Interviewer: What is the starting design, and how does it sit on its target?

Designer: It is a 94-residue minibinder against the 35 kDa subunit of splicing factor U2AF. All the structures and outcomes here come from computation, not from measurement.

Interviewer: The target sequence is MAEYLASIFGTEKDKVNCSFYFKIGACRHGDRCSRLHNKPTFSQTIALLNIYRNPQNSSQSADGLRCAVSDVEMQEHYDEFFEEVFTEMEDKYGEVEEMNVCDNLGDHLVGNVYVKFRREEDAEKAMIDLNNRWFNGQPIHAELSPVTDFREACCRQYEMGECTRGGFCNFMHLKPISRELRRELYGRRLHAHVHTHTHRKREREREREIHY

The starting binder is MIVYSKEELKEKLKKINELEELLKNEKEILEKLPAMELIYLLVEKFGLSPNRFMGSIEVDENGEIVDEDKAKKKIIKKAEKLVKKYKKYIEENQ

The two are predicted to dock like this:
């Protein structure tokens, strides 16, 4: 019994699990961490690694004088990114319960997008399929994430604009979408009506042809 | 765009160019379509995701669209924003 349990849990060789990886799905030490990063076999959540590129970092460097041009333009750019990814996930893989984008600068979280599907099966299918896909000329790197409760993974101080650890915080800095977009993506009655009608048309089109 | 290949990307960008021409030249005709038919056209002809337009429609308790003109304006505005986004991408990769 003891040997069987030890072989399953991997407790031999004096290794311990990384609590940050277990709780947050990411660790500031990355692959150099001396503790175990046990990737989940099953999860509702996938991580798309470093897929979001914050234009503020690029634009400010290029223009110098445009850093204050428009918070509205930055929000619109982010909202369009979020909507593009969100709608593709639902269109191809299944209902998305929650999606979050990290605004962190540390390598462990920078540009990561987390998609929590209603069903674990959809997350697994999405991960496998997305690793064969591309976004803006870059291959997508997707993996299962142990994170299912973002309230425990996120930085509460960042939400209030008070995080003193900055972009290298160990906890997720979740970038909000506009209220209008949130209502559009997570609205229930309107979503169901349009979805049913247009999905039947798309299914007939797919049966006759392969792509679009 | 999330795609399977560079060939798929080219096909989608071609459809975006066609949508741009339609929005420039036939906007008045588009504004005359019922909101659901406008969505169907955008989805079927241009391969856009129906999920992009679900938030543009408000329905009442019977499933009827509350304000057709408001819905159509939102749908067209989203299509125009999509074209603007990918037109910039096309220009940067030409």
């Amino acid at each position: 019994m003891a040997e069987y349990l030890a072989s399953i849990f991997g407790t031999e060789k004096d290794k311990v699990n990384c609590s940050f990886y277990f709780k947050i799905g990411a660790c500031r030490h990355g692959d150099r961490c001396s503790r175990l990063h046990n990737k989940p076999t099953f999860s509702q959540t996938i991580a798309l690694l470093n897929i979001y590129r914050n234009p503020q970092n690029s634009s400010q460097s290029a223009d110098g004088l445009r850093c204050a041009v428009s918070d509205v333009e930055m929000q619109e750019h982010y909202d369009e990114f979020f909507e593009e990814v969100f709608t593709e996930m639902e269109d191809k893989y299944g209902e998305v319960e929650e999606m979050n984008v990290c605004d962190n600068l540390g390598d462990h979280l920078v540009g990561n997008v987390y998609v929590k599907f209603r069903r674990e099966e959809d997350a697994e299918k999405a991960m496998i399929d997305l690793n064969n896909r591309w976004f803006n000329g870059q291959p997508i790197h997707a993996e299962l994430s142990p994170v299912t409760d973002f309230r425990e993974a996120c930085c509460r101080q960042y939400e209030m604009g008070e995080c003193t650890r900055g972009g290298f915080c160990n906890f997720m800095h979740l970038k909000p979408i506009s209220r209008e977009l949130r209502r559009e993506l997570y609205g229930r009655r309107l979503h169901a009506h349009v979805h049913t009608h247009t999905h039947r048309k798309r299914e007939r089109e797919r049966e006759r042809e392969i792509h679009y | 765009m999330i795609v399977y290949s560079k060939e798929e990307l080219k096909e989608k960008l071609k459809k975006i160019n066609e949508l741009e021409e339609l929005l420039k030249n036939e906007k008045e005709i588009l504004e005359k379509l019922p909101a659901m038919e406008l969505i169907y056209l955008l989805v079927e002809k241009f391969g856009l995701s129906p999920n992009r337009f679900m938030g543009s429609i408000e329905v009442d308790e019977n499933g009827e669209i509350v304000d057709e003109d408001k819905a159509k304006k939102k749908i067209i505005k989203k299509a125009e924003k999509l074209v603007k986004k990918y037109k910039k991408y096309i220009e940067e990769n030409q």

Where do they meet?

Designer: The binder's first residues run alongside target R133 to N136. Its third and fourth helices face an acidic target helix carrying E83 and E84, while binder M54, I57 and V59 lie against the target's L190 to H195 stretch.

Interviewer: What does V3→T/S56→D/K85→E do to the binder?

Designer: It ranks worse, with no reliable placement on the target. Binder V3 had a backbone hydrogen bond to target W134, S56 had no steady partner, and K85 formed a salt bridge with target E84. Glutamate there could repel E84, but the substitutions aren't separated.

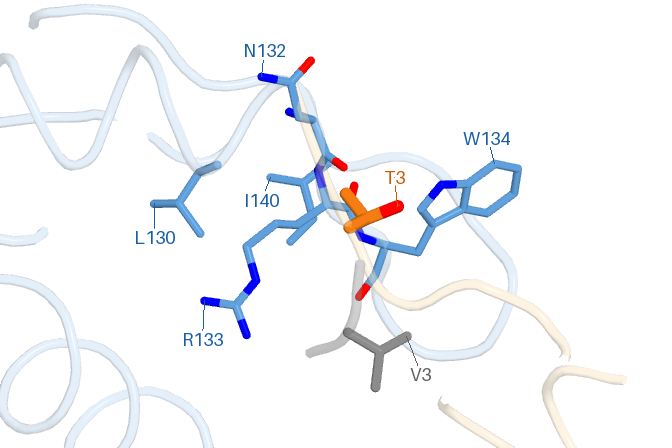
V3→T laid onto the earlier pose near target W134, with the old side chain gray, the new one orange and target residues blue. Here and below, any dashes link polar atoms that lie close in one sampled model; the text follows the consensus of the predictions, so the two can differ.

Interviewer: And K6→Q, in the first helix?

Designer: It is predicted to be harmless, with no gain. Neither side chain makes a steady target contact, so the incumbent, our best design so far, remains the starting one.

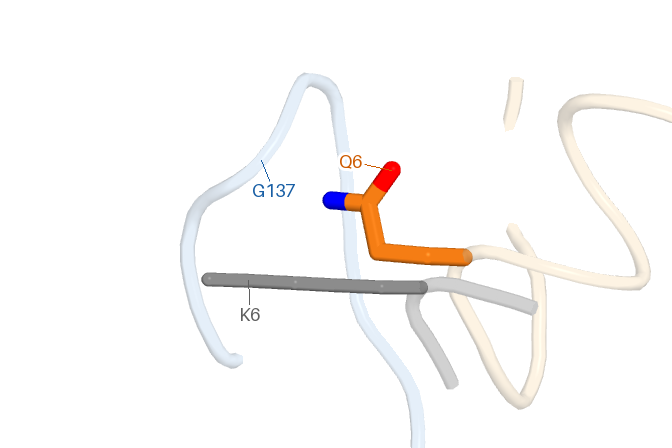
K6→Q with target G137.

Interviewer: How about K12→R/K81→Q/K85→L?

Designer: The ranking is about level, so the incumbent stays. Binder L85 trades the E84 salt bridge for packing against target E80, Q81 loses a faint touch on E80, and R12 approaches the like-charged target R133. Binder Y86 also loses its hydrogen bond to E84. Gains and losses may cancel.

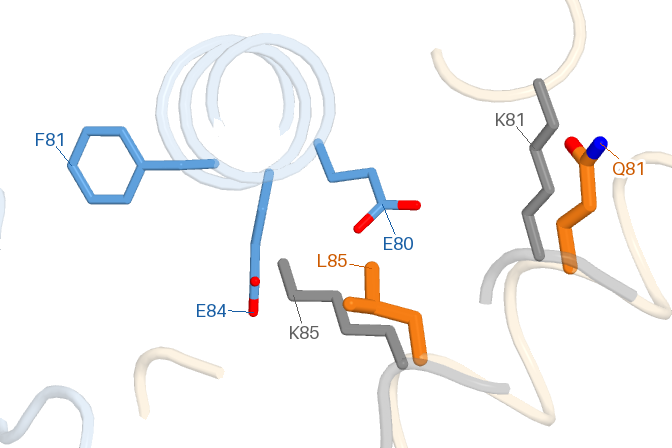
K85→L and K81→Q with target E80, F81 and E84.

Interviewer: What about K74→Q, in the fourth helix?

Designer: The modelled interaction is essentially unchanged, and the substitution isn't kept. The lysine only grazed target E180 and E184, so there was probably little for glutamine to lose.

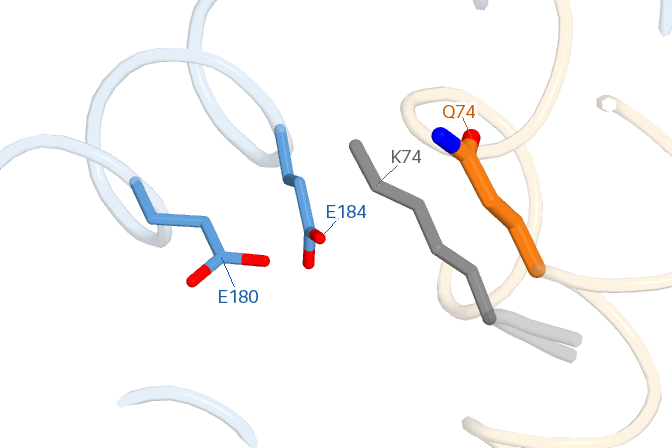
K74→Q with target E180 and E184.

Interviewer: What happens with Y4→M?

Designer: That gives a poorer predicted binder, whose position is uncertain. Binder Y4 hydrogen-bonded to target D129 and rested against D129 and R133. Methionine has neither the hydroxyl nor the flat ring, and either loss could matter.

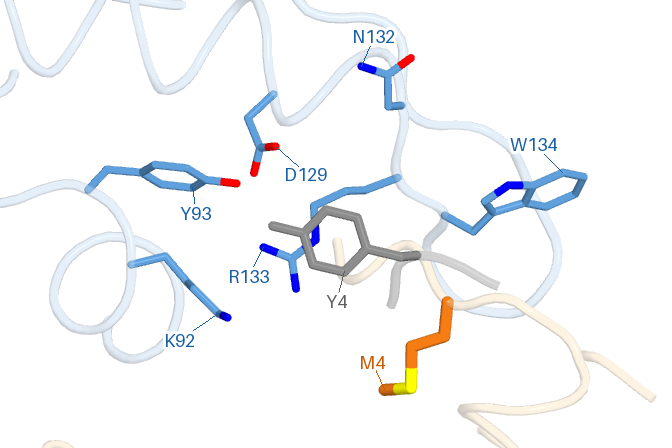
Y4→M laid onto the earlier pose near target D129 and R133.

Interviewer: And I2→Y, in the same loop?

Designer: It ranks worse, and no dependable pose emerges. Binder I2 nestled among target E88, R133, F135 and I140, with its backbone hydrogen-bonded to R133. A large ring may not fit that partly hydrophobic site.

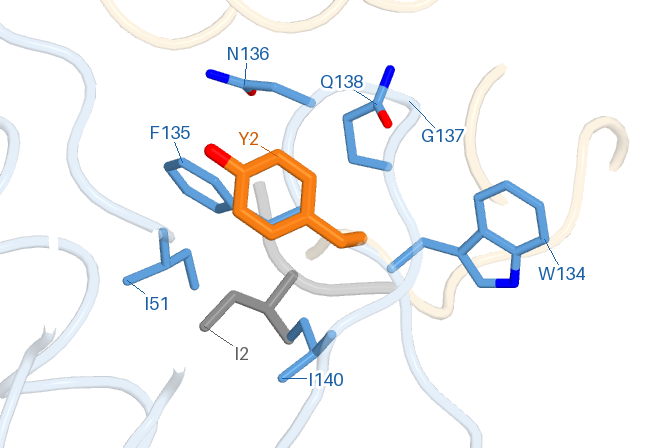
I2→Y laid onto the earlier pose near target F135 and I140.

Interviewer: What about I2→G?

Designer: This is predicted to be harmful too, again leaving the placement unresolved. Glycine removes the side-chain packing and makes the backbone more flexible. Together with the tyrosine variant, it suggests the site prefers something of isoleucine's size and shape.

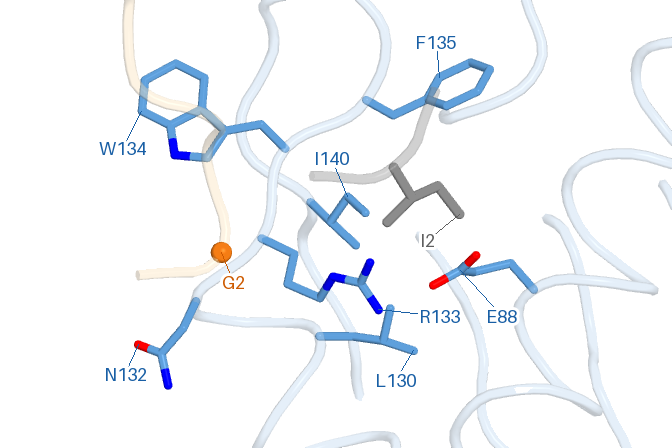
I2→G laid onto the earlier pose near target E88, R133, F135 and I140.

Interviewer: What does E44→L do, in the second helix?

Designer: The modelled interaction gets stronger, and this becomes the incumbent. Binder E44 sat close to target E205, negative against negative. Leucine only brushes E205, so the benefit probably comes from relieving repulsion. It comes even though binder M54 loses contact with target H195.

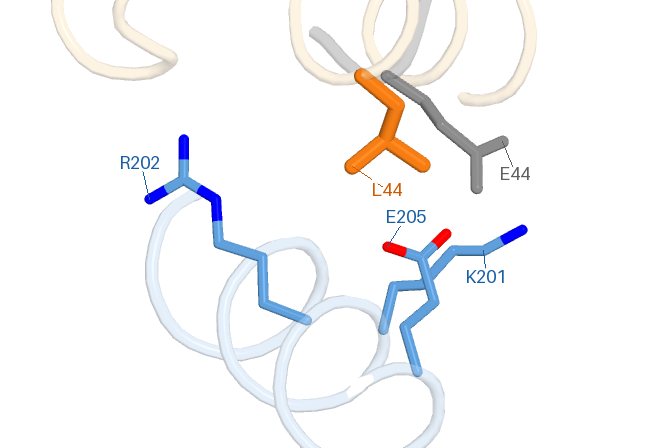
E44→L with target K201, R202 and E205.

Interviewer: And R52→Y, in the third helix?

Designer: It ranks far better and is carried forward with L44. The arginine lay against target E84 and T87, whereas the tyrosine lies against E83 and T87. The whole pose shifts: binder M1 gains a backbone hydrogen bond to target N136, L9 reaches N136 and P50 meets D91, while Y4 leaves K92. The ring may suit this helix surface better than a flexible charged chain, though the gain could lie in the wider rearrangement.

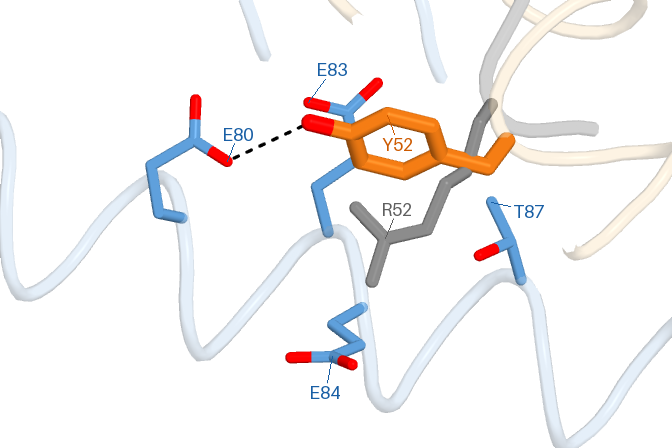
R52→Y with target E83, E84 and T87.

Interviewer: How does G55→M/I57→L/G63→Y fare?

Designer: It is a better predicted binder, and all three substitutions join the incumbent. Where glycine barely reached the target, binder M55 fits against F86, L185 and H191, and its backbone hydrogen-bonds to R189. Y63 gives a previously idle position contact with target R188, R189 and L190. L57, like the isoleucine, makes only slight contact. Binder S56 and V59 also gain backbone hydrogen bonds to that loop. Filling empty space plausibly helps, but no substitution can take the credit alone.

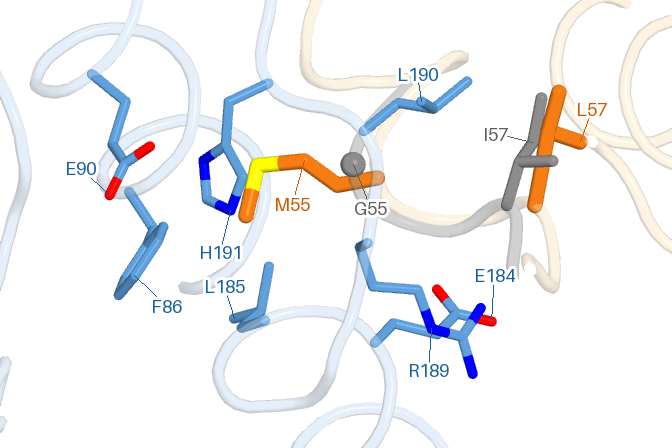
G55→M and I57→L with target F86, L185, R189 and H191.

Interviewer: What about E31→D/M55→G/Y63→G?

Designer: The modelled interaction gets weaker. Binder position 31 has no steady target contact either way, but the glycines give up the packing on F86, L185, H191 and the R188 to L190 loop. A new salt bridge from binder E37 to target R202 doesn't compensate. That supports a role for M55, Y63 or both.

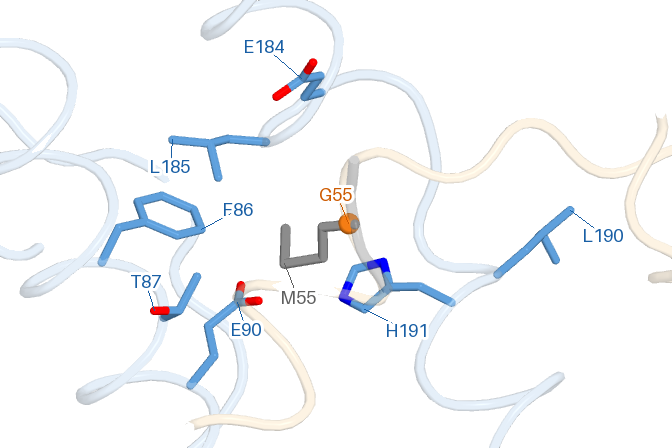
M55→G with target F86, L185 and H191.

Interviewer: And Y52→I/M54→I/Y63→G?

Designer: This variant ranks far worse. Binder I52 still meets target E83 and T87, but I54 only skims a surface where methionine rested on L190, A192 and H195. G63 keeps just a trace of contact with L190, and binder N51 loses hydrogen bonds to target D91 and A192. The damage may be spread across these changes.

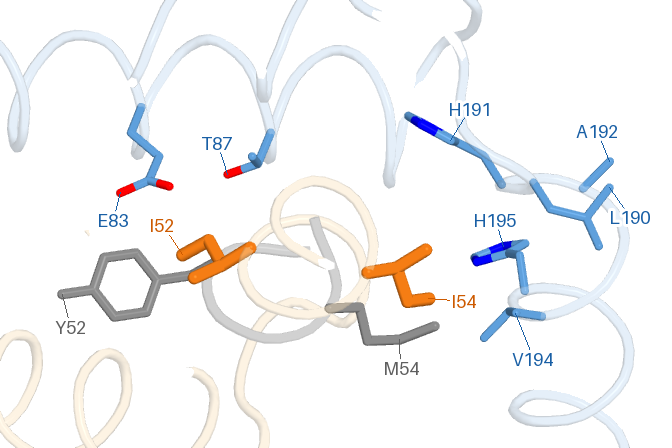
M54→I and Y52→I with target E83, T87, L190, A192 and H195.

Interviewer: What comes of V3→T/Y4→I/Y63→F?

Designer: A much poorer predicted binder, with no trustworthy pose. In the incumbent, Y4 hydrogen-bonds to target K92 and D129, which an isoleucine side chain cannot do. That fits the methionine result, but the substitutions beside target W134 and the R188 loop could also contribute.

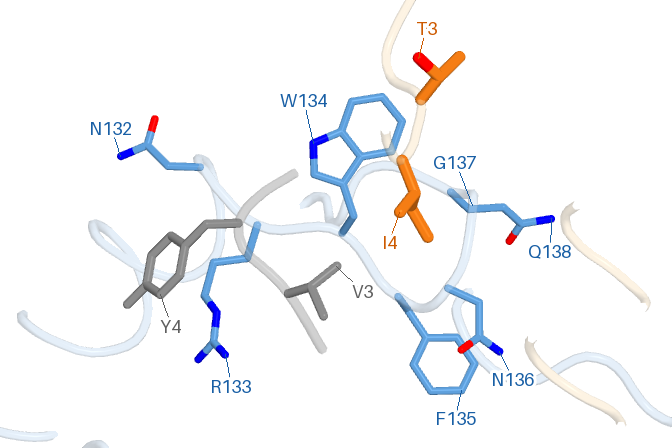
Y4→I and V3→T laid onto the earlier pose near target R133 and W134.

Interviewer: What about K85→Q by itself?

Designer: It is predicted to be very harmful, and the binder's placement becomes doubtful. Neutral glutamine cannot keep the salt bridge to target E84. Yet the earlier variant containing L85 lost that bridge and held its rank. Leucine's packing, its accompanying substitutions or the earlier pose may account for the difference, so charge alone isn't a full explanation.

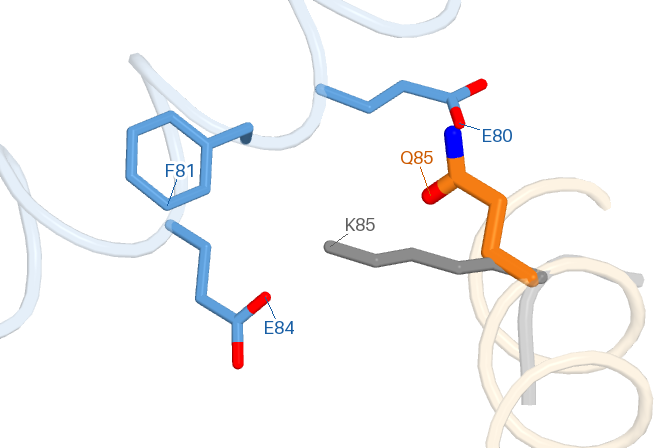
K85→Q laid onto the earlier pose near target E80, F81 and E84.

Interviewer: And N51→L, in the third helix?

Designer: The modelled interaction gets weaker. Binder N51 hydrogen-bonded to target D91 and the backbone of A192, linking separate parts of the target. Leucine sits against T87, E90 and H191 without those bonds. The pose shifts, and the binder's M1 and L9 lose contacts with target N136. The site seems to reward precise polar contacts.

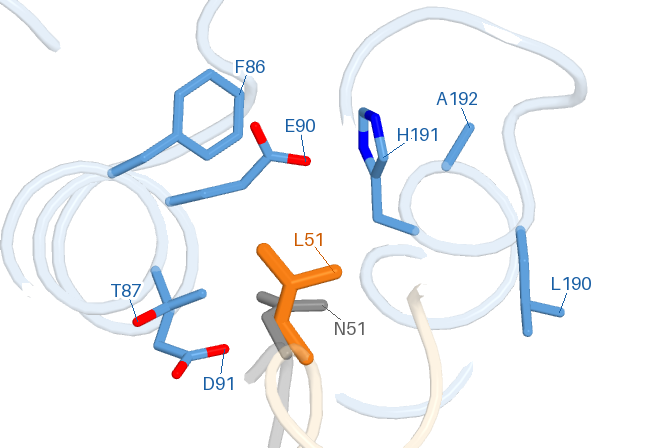
N51→L with target T87, E90, D91, H191 and A192.

Interviewer: How about N51→Q?

Designer: It ranks far worse, and the model cannot place it with confidence. Glutamine keeps the amide but is a carbon longer, which may put it out of register with D91 and A192. Polarity alone apparently isn't enough.

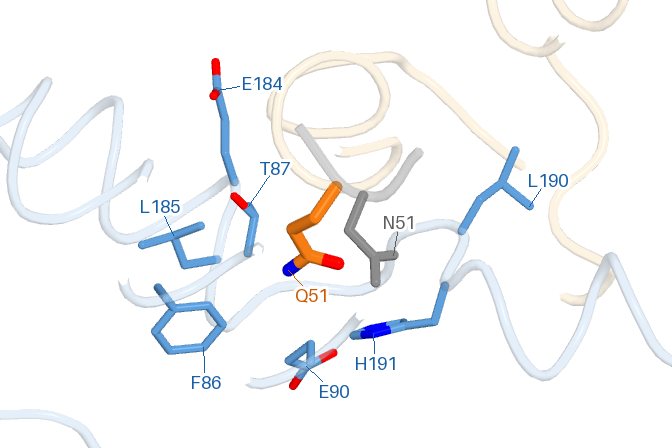
N51→Q laid onto the earlier pose near target T87, E90 and H191.

Interviewer: What does M1→A/K81→S/Y86→F do?

Designer: It makes a far poorer predicted binder, without a settled pose. Phenylalanine lacks the hydroxyl that binder Y86 offered target E84. M1 bonded to E84 and N136 through its backbone, which alanine retains, and K81 had no steady partner. The hydroxyl is a reasonable suspect, but it isn't isolated, and an earlier variant lost that bond without dropping in rank.

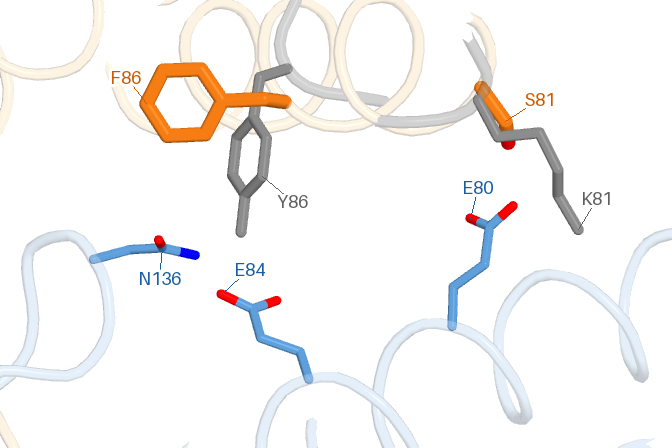
Y86→F and K81→S laid onto the earlier pose near target E80, E84 and N136.

Interviewer: And V3→I/M55→G/Y89→E?

Designer: The modelled interaction gets much weaker. Binder I3 keeps the backbone bond to target W134 and adds packing there. But G55 gives up the contacts with F86, L185 and H191, and E89 swaps packing on N136 for a negative charge near E84. The pose shifts, plausibly from lost packing and repulsion together.

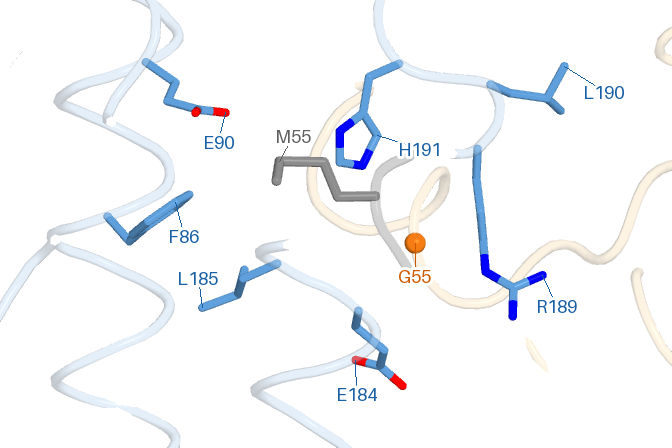
M55→G with target F86, L185 and H191.

Interviewer: Which design comes out best overall?

Designer: The one carrying E44→L/R52→Y/G55→M/I57→L/G63→Y. It ranks far better than the start, and its interface is confidently predicted.

Its sequence is MIVYSKEELKEKLKKINELEELLKNEKEILEKLPAMELIYLLVLKFGLSPNYFMMSLEVDENYEIVDEDKAKKKIIKKAEKLVKKYKKYIEENQ

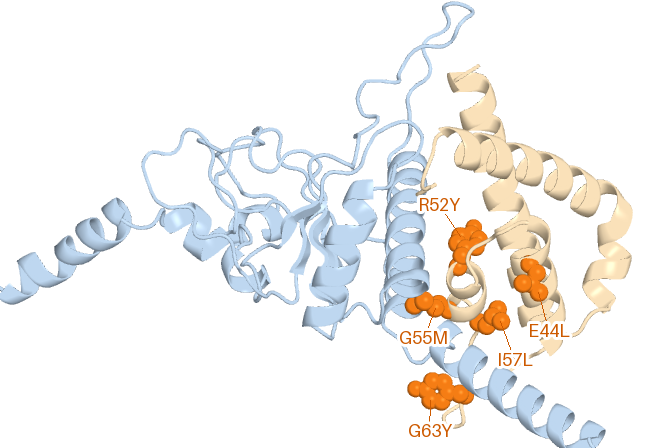
The final complex, with the target pale blue, the binder pale orange and side chains that differ from the start as orange spheres.

Interviewer: So what does this target want from a binder?

Designer: The predictions favor an N-terminal segment whose backbone pairs with target R133 to N136, with isoleucine at binder position 2 and tyrosine at 4. They favor asparagine at 51 to link target D91 and A192, and tyrosine at 52 against E83 and T87. On evidence from combined substitutions, they favor methionines at 54 and 55 and tyrosine at 63, covering target F86, L185 and R188 to H195. In the final pose, they also favor lysine at 85 facing E84.

They disfavor acidic side chains near target E205 and probably E84, glycine at binder position 2 and probably at 55 and 63, and even a slightly longer amide at 51.